A nanobody against a Nocardiaceae DUF732 protein

The surface covered by the binder was a group of helices and an adjoining loop region, rich in proline and glycine, near the N-terminus of the target. That target was a DUF732 domain-containing protein from Nocardiaceae, possibly just one domain of it, and the binder was a 112-residue nanobody (VHH). All structures and binding outcomes here were computed, and none was measured.

Target sequence: MTTVPPPAPLPPAPPAAGGIDSRSPDRIVADSGERGQRYLAALRVAGIPPTGMDAAEVLYAQGTCEALARGDARSSVLAEFDSVGTAYAQFLPMPADRIAEIYVSTAERTYC

Starting nanobody: EVQLVESGGGLVQAGGSLRLSCVASGIDLSIYAMAWYRQPPGNERDWVATIAGLYRKYADSVKGRFTVSRDNAKNTLYLQMNSLEPEDTATYYCWDLDNEIWGQGTLVTVSS

Predicted starting complex, target first:
């Protein structure tokens, strides 16, 4: 016998109103177009496996390109990927700083 | 099992500030696109902010007053809310866009 506590209201999908990033994961990837596809493919070639997080990865590229365009130091951009690199290094045979460099350099080459 | 738990809500006077927290377990939130939504009493859920890597975007109604951030060492997402108005009264939810998981919500009440 299992009782299910009432969860906080859990809408199944984010609402479309309110701003540019109320989009679904599939919509974010679709909106990135050809450069998003090239970026995601280049990540896989460099050794970052597909993990179902394509939308997050596209947004990583967008944020990287915006930061570089506003003049942020590349070293500061890389530092923002330290946690991503550390998380992925737990199951990839490459160091966290190489993973961070892959994300930033791939965005520079294919998305920015 | 992935869980997101919001906290930091409460009663605050107009013009005041609050910082909301969303602690993640079962995932490393640094690799996902994360968002804040809010649901005012008797109204639909509205998007507030999105963060992924260096990417940050805000709804127009909160831009300049709210700041989304994260502390990756604590696996915690934050929403700093300044210059609060009665219209900001809502239950605030964090959302993992990639896994499509909501938190339980934390209530913010802004009195005039």

Numbering runs sequentially along each chain and follows no antibody scheme. Every mutation was in the nanobody, and each candidate was built from and compared with the baseline, the best design up to that point.

The first candidate carried S30P in CDR1, where serine only grazed the target's Tyr60, Ser83 and Val84. It was a better predicted binder and became the baseline. Proline rested against target Ser83, and its ring may have helped by restraining the loop in a shape suited to that helix.

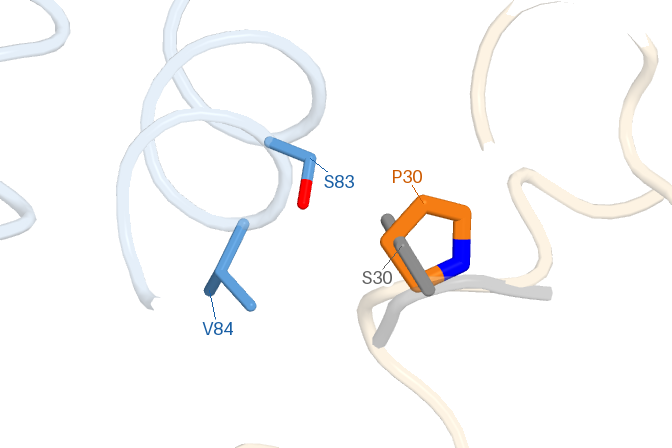
S30P near Ser83 and Val84, with the old side chain in gray, the new one in orange and target residues in blue. Here and below, any dashes link polar atoms that lie close in one sampled model; the text counts only contacts that most of the models share.

I31V in CDR1 was paired with L97T in CDR3. The binder's Ile31 had lain against target Met53, Val84 and Tyr88, with a backbone hydrogen bond to Tyr60, while its Leu97 met target Pro25 and Ile28. Predicted binding was essentially unchanged, and the baseline stayed. Valine kept all but the Val84 contact and threonine hardly reached the target, suggesting that the lost packing mattered little.

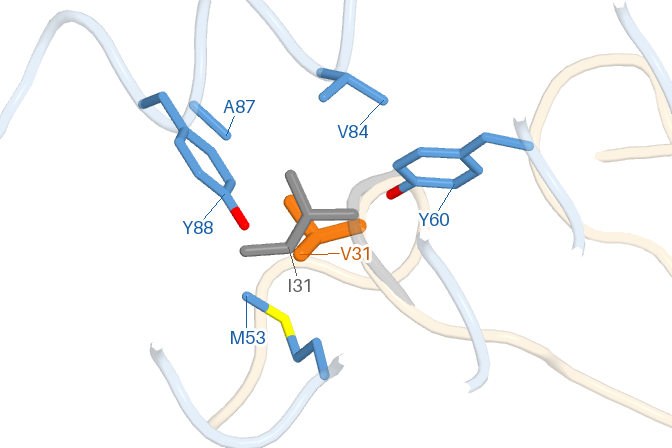
I31V among target Met53, Tyr60, Val84 and Tyr88.

Next came P30L with A52W, replacing the proline on target Ser83 and a CDR2 alanine set against target Leu59 and Tyr60. The pair was predicted to destabilize the complex severely, and no reliable binding arrangement emerged. Tryptophan probably could not fit where a methyl group had met the helix, although losing the proline may have contributed.

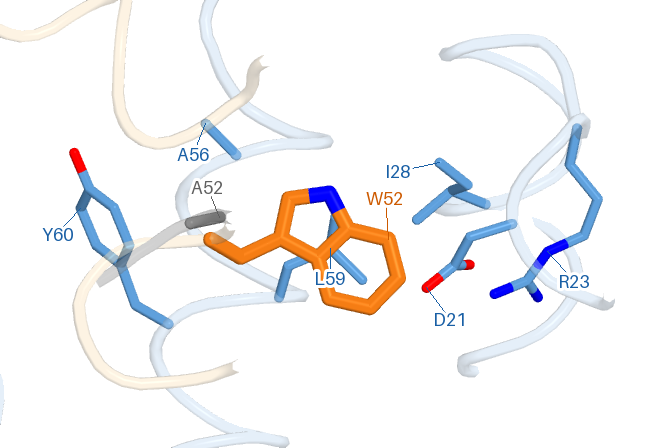
A52W overlaid on the baseline's pose, near target Ala56, Leu59 and Tyr60.

Another candidate combined L54S, Y55K and K57M in CDR2 with D98Y in CDR3. On the target, the leucine had touched Gly63, Val77 and Glu80, and the tyrosine had hydrogen-bonded to Asp21 while lying along Leu59, Gln62 and Gly63. The lysine had formed a salt bridge with target Glu66, and the aspartate had touched target Met53. This was a far poorer predicted binder, with no dependable placement. Removing nonpolar packing, a hydrogen bond and a charge pair together likely cost CDR2 its grip.

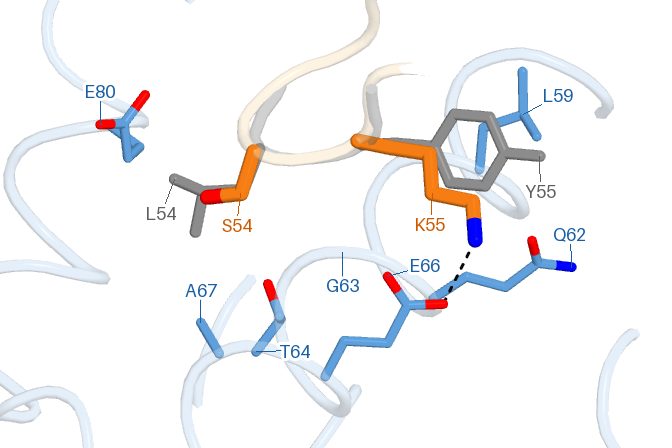
Y55K and L54S beside target Leu59, Gln62, Gly63 and Glu80.

G53I and D98E changed a CDR2 glycine that brushed target Tyr60 and the aspartate on target Met53. They were predicted to destabilize the complex. Yet isoleucine reached the target's Tyr60, Glu80, Phe81 and Val84, and the longer glutamate hydrogen-bonded to the backbone of target Ala55 and Ala56. These added contacts did not explain the decline.

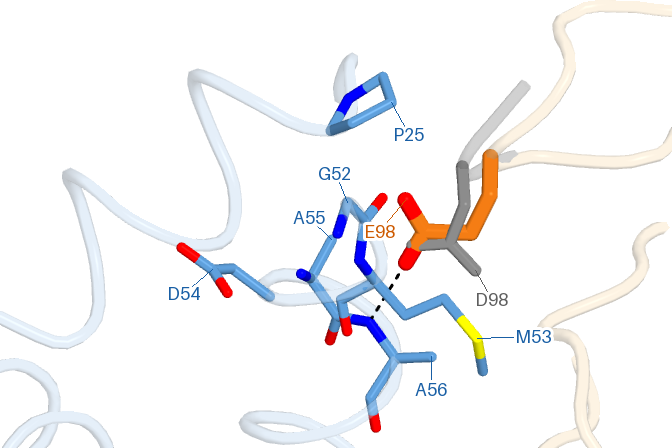
D98E near target Met53, Ala55 and Ala56.

I31L, G53I, Y55R and D98G were then tried together. They replaced, respectively, the isoleucine on target Met53, Val84 and Tyr88, the glycine near target Tyr60, the tyrosine bonded to target Asp21 and the aspartate on target Met53. The result was a much poorer predicted binder that could not be placed with confidence. Arginine could in principle pair with Asp21, but may have been a poor substitute for a flat ring against the helix. The other mutations could equally have been responsible.

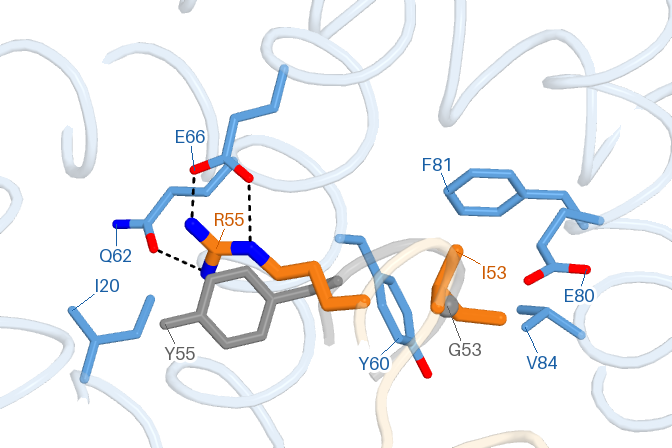
Y55R and G53I with target Tyr60, Gln62, Glu66 and Phe81.

D28L altered a CDR1 aspartate resting on target Ala87, and L54E the leucine on target Gly63, Val77 and Glu80. Strong destabilization of the complex was predicted, and the binding position was left uncertain. A plausible cause was the new carboxylate at binder position 54, in a partly nonpolar site beside the target's negatively charged Glu80.

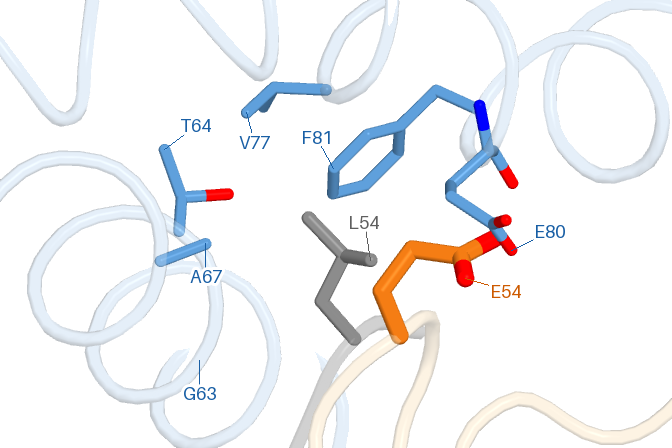
L54E overlaid on the baseline's pose, near target Gly63, Val77, Glu80 and Phe81.

The next set was I31L, T50I, G53S and D98E. The CDR2 threonine had touched target Asp21, while the isoleucine and aspartate flanked target Met53 and the glycine skimmed target Tyr60. This candidate was predicted to stabilize the complex, and all its mutations entered the baseline.

The binder's Leu31 added a contact with target Ala87, and its Ile50 stayed on target Asp21. Serine fitted against target Tyr60 and Phe81 and hydrogen-bonded to the backbone of Glu80. Glutamate again bonded to the backbone of target Ala55 and Ala56, and the binder's Leu54 gained target Thr64 and Phe81. The glutamate bonds and Leu54 contacts had also appeared with G53I and D98E, so a small hydrogen-bond donor may have suited binder position 53 better than a branched hydrocarbon. No mutation could be credited alone.

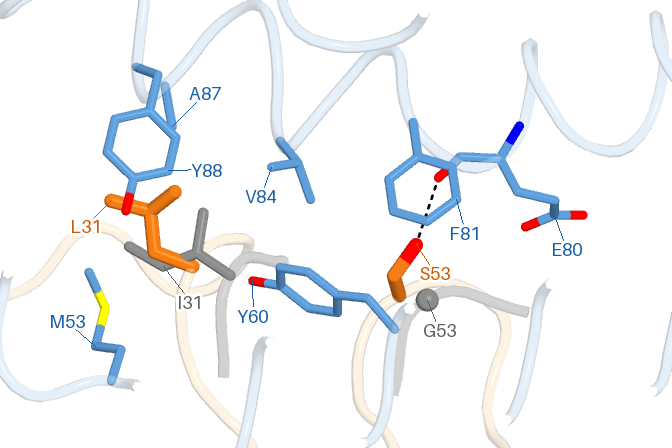
I31L and G53S with target Met53, Tyr60, Glu80, Phe81 and Ala87.

S53I and Y55R replaced the serine bonded to the backbone of target Glu80 and the tyrosine bonded to target Asp21. The pair gave a far poorer predicted binder, without a trustworthy model of the complex. Isoleucine has no hydroxyl to offer the backbone and arginine no aromatic ring, so two neighboring anchors were probably lost at once.

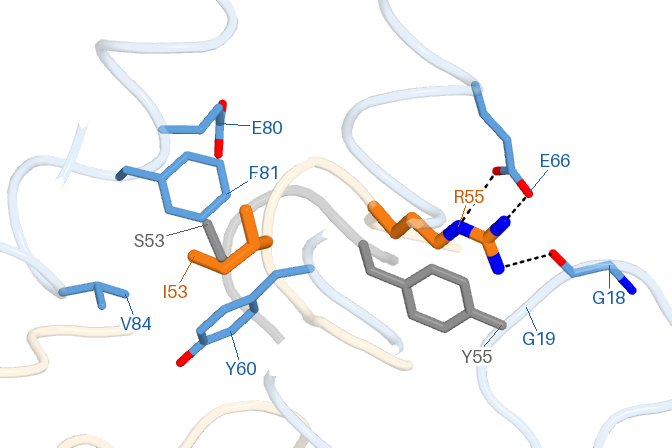
Y55R and S53I near target Tyr60, Glu66, Glu80 and Phe81.

D28Y came with I50G. The aspartate now only skirted the target's Ala87, Gln90 and Phe91, whereas the isoleucine lay against target Asp21. These mutations were predicted to destabilize the complex greatly. Tyrosine settled on Ala87, but glycine left Asp21, the nanobody shifted, and its framework Trp47 lost a hydrogen bond to the Asp21 backbone. Removing the side chain at binder position 50 may have left the target's loop unsupported.

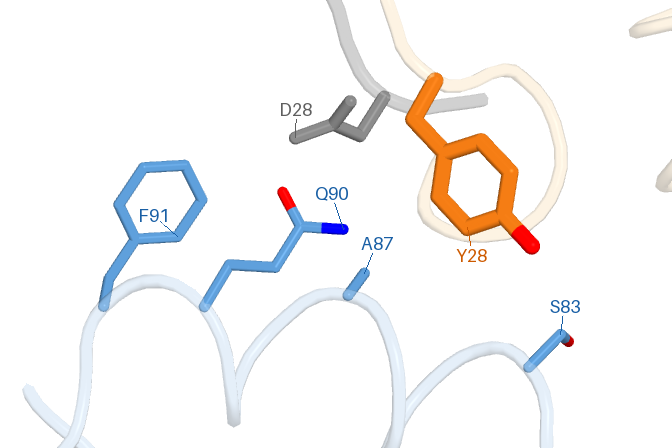
D28Y beside target Ala87, Gln90 and Phe91.

L31I and Y32H changed adjacent CDR1 residues on target Met53, of which the leucine also met target Val84, Ala87 and Tyr88. The candidate was a better predicted binder and took over as the baseline. Isoleucine gave up Val84, and histidine kept a ring on Met53. Farther away, the binder's Tyr37 and Trp102 reached target Pro14, and its Arg45 reached target Pro11. This added framework packing may have helped, though the local contacts offered no clear reason for the gain.

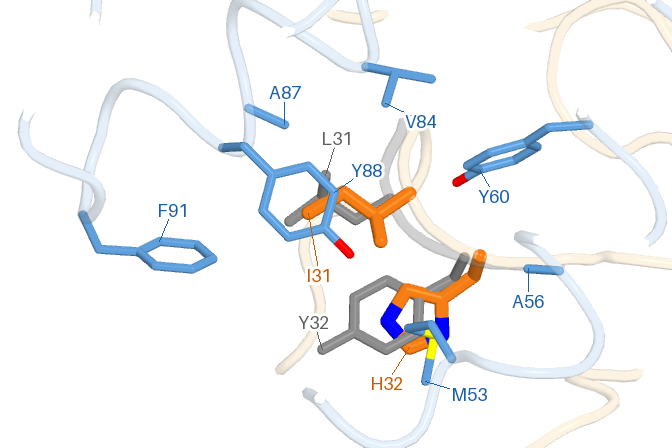
L31I and Y32H around target Met53, Tyr60, Ala87 and Tyr88.

H32D by itself replaced the histidine lying on target Met53. It was predicted to destabilize the complex sharply. Aspartate left Met53 to hydrogen-bond with target Tyr60, and the binder's Tyr37 and Trp102 lost target Pro14. Since both tyrosine and histidine had packed on the methionine, the site likely preferred a ring to a short, charged group.

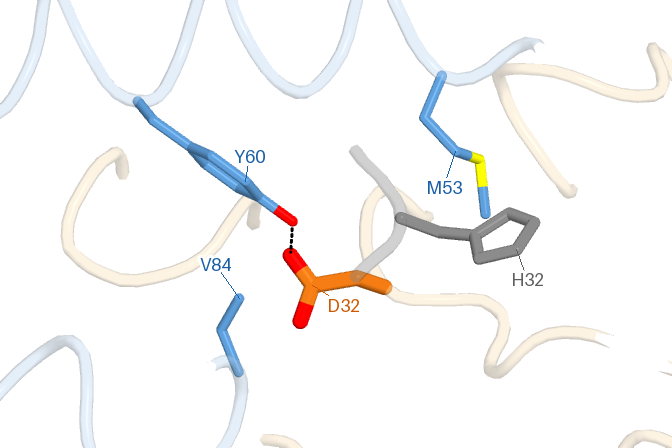
H32D with target Met53, Tyr60 and Val84.

P30G and Y55D removed the proline on target Ser83 and the tyrosine spanning target Asp21, Leu59, Gln62 and Gly63. A much poorer predicted binder resulted, with no convincing position on the target. Glycine may have loosened CDR1, while aspartate would have brought a like charge toward Asp21 and covered little of the helix.

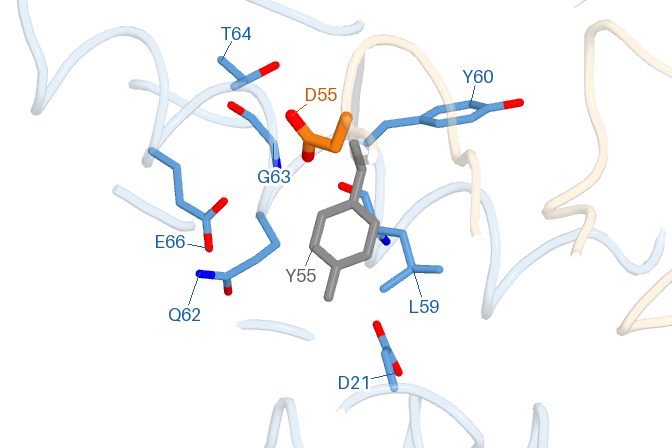
Y55D overlaid on the baseline's pose, near target Asp21, Leu59, Gln62 and Gly63.

L54R was combined with L97P. The binder's Leu54 sat among target Gly63, Thr64, Val77, Glu80 and Phe81, while its Leu97 made only glancing contact with target Arg23, Pro25 and Ile28. The complex was predicted to be far less stable, and its geometry was unresolved. Arginine was probably too long and polar for the leucine's site, though proline could also have distorted CDR3.

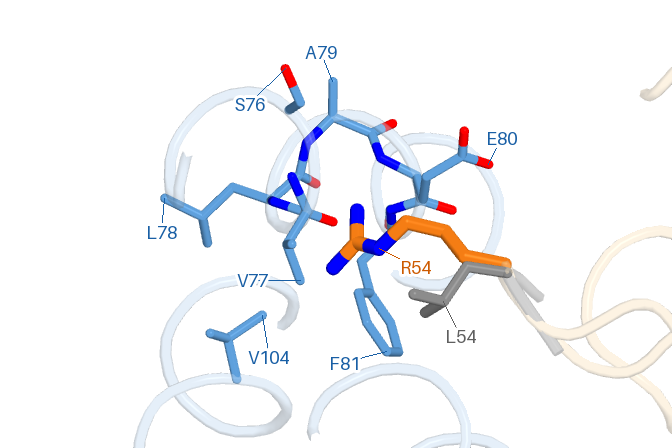
L54R overlaid on the baseline's pose, near target Val77, Glu80 and Phe81.

A further candidate carried S53E, Y55S, R56K and E100Y. The serine had bonded to the backbone of target Glu80, the CDR2 arginine had formed a salt bridge with that same residue, and the tyrosine had bonded to target Asp21. The CDR3 glutamate had no consistent partner. This was a far poorer predicted binder, and no credible docking was found. Placing an acid beside Glu80 and losing the tyrosine ring were both likely liabilities.

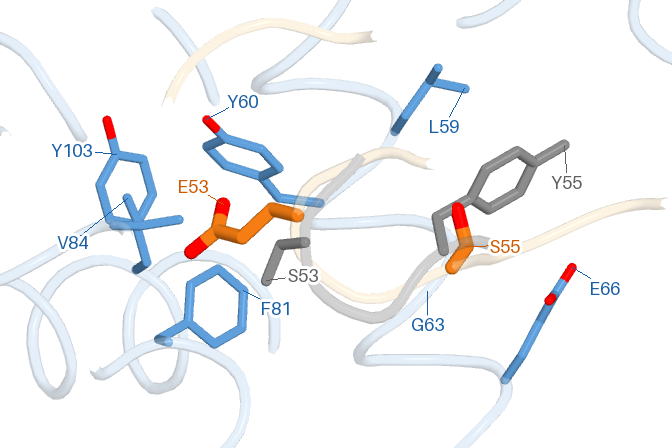
Y55S and S53E overlaid on the baseline's pose, near target Leu59, Tyr60, Gly63 and Phe81.

D28N, I31M, I50K and E98V changed, in turn, the contact with target Ala87, the packing on target Met53, Ala87 and Tyr88, the contact with target Asp21, and the bonds to the backbone of target Ala55 and Ala56. Together they were predicted to destabilize the complex heavily. Asparagine barely reached Ala87, methionine extended to target Phe91, and lysine formed a salt bridge with Asp21. However, valine could not make the glutamate's hydrogen bonds, and the binder's Trp47 lost its bond to the Asp21 backbone. Those losses may have outweighed the new charge pair.

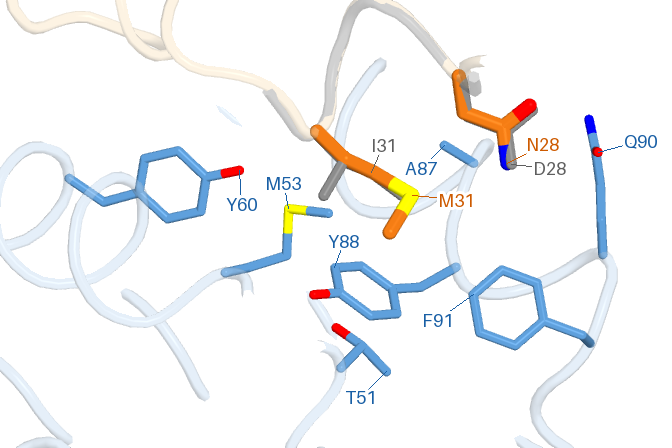
I31M and D28N with target Met53, Ala87, Tyr88, Gln90 and Phe91.

P30S, H32Y and S53G restored starting residues in place of those touching target Ser83, Met53 and Glu80, respectively, and E98Q replaced the glutamate bonded to target Ala55 and Ala56. The combination was a much poorer predicted binder. Serine and tyrosine kept their partners, but glycine lost the bond to Glu80, and glutamine bonded to the backbone of target Gly52 instead. The binder's Arg56 salt bridge and some Leu54 packing also disappeared. A looser CDR2 and the missing carboxylate, well suited to backbone NH groups at the start of a helix, could both have mattered.

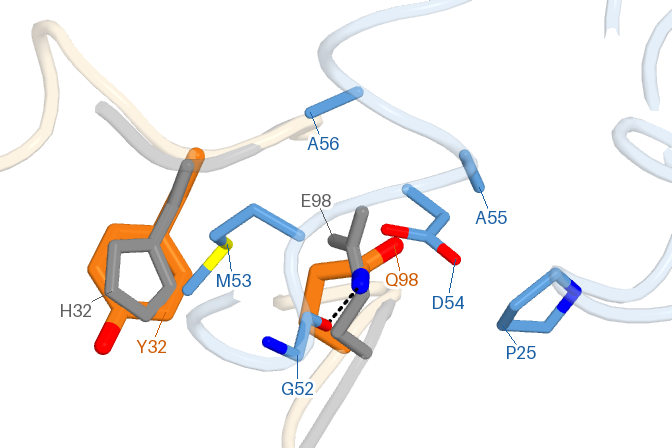
E98Q and H32Y near target Gly52, Met53, Ala55 and Ala56.

D28T and R56G replaced the aspartate on target Ala87 and the arginine paired with target Glu80. Predicted stability of the complex fell steeply. Threonine still touched Ala87, but glycine made no lasting contact, and the binder's Ser53 lost its bond to the Glu80 backbone. This pointed to the arginine as a support for CDR2, although it was never changed alone.

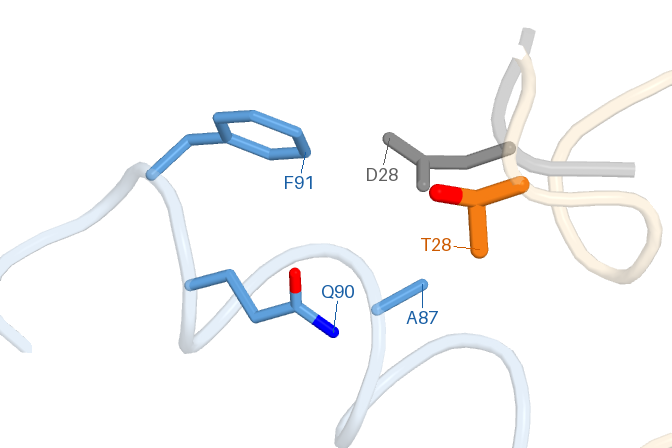
D28T beside target Ala87, Gln90 and Phe91.

The best design overall was the baseline reached with L31I and Y32H. It differed from the start by S30P, Y32H, T50I, G53S and D98E, and was a far better predicted binder with a confidently modelled interface.

Final nanobody: EVQLVESGGGLVQAGGSLRLSCVASGIDLPIHAMAWYRQPPGNERDWVAIIASLYRKYADSVKGRFTVSRDNAKNTLYLQMNSLEPEDTATYYCWDLENEIWGQGTLVTVSS

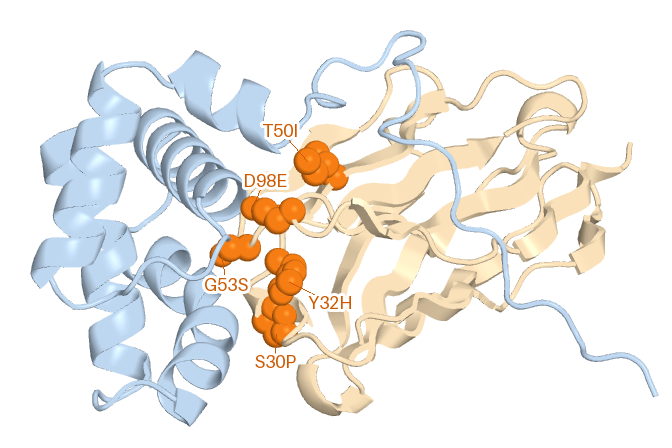
The final complex, with the target in pale blue, the binder in pale orange and side chains that differ from the start as orange spheres.

The predictions favored a binder whose CDR2 fitted closely against the target's helices. That meant a small Ala52 against target Leu59 and Tyr60, a Ser53 hydroxyl for the backbone of target Glu80, a nonpolar Leu54 by target Val77 and Phe81, and an aromatic Tyr55 reaching target Asp21. The binder's Arg56 and Lys57 supplied positive charges for target Glu80 and Glu66. In CDR1, the favored residues were proline at 30, an aliphatic side chain at 31 and a ring at 32 against target Met53. In CDR3, Glu98 bonded to the backbone of target Ala55 and Ala56, while the binder's Trp47, Ile50 and Trp102 held the target's N-terminal loop region.

The predictions disfavored aspartate at binder position 32, the only unfavorable mutation tested alone. Less certainly, because they came in combinations, they also argued against bulk at binder positions 52 and 53, polar or charged residues at 54, loss of the tyrosine at 55, and glycine at 50 or 56.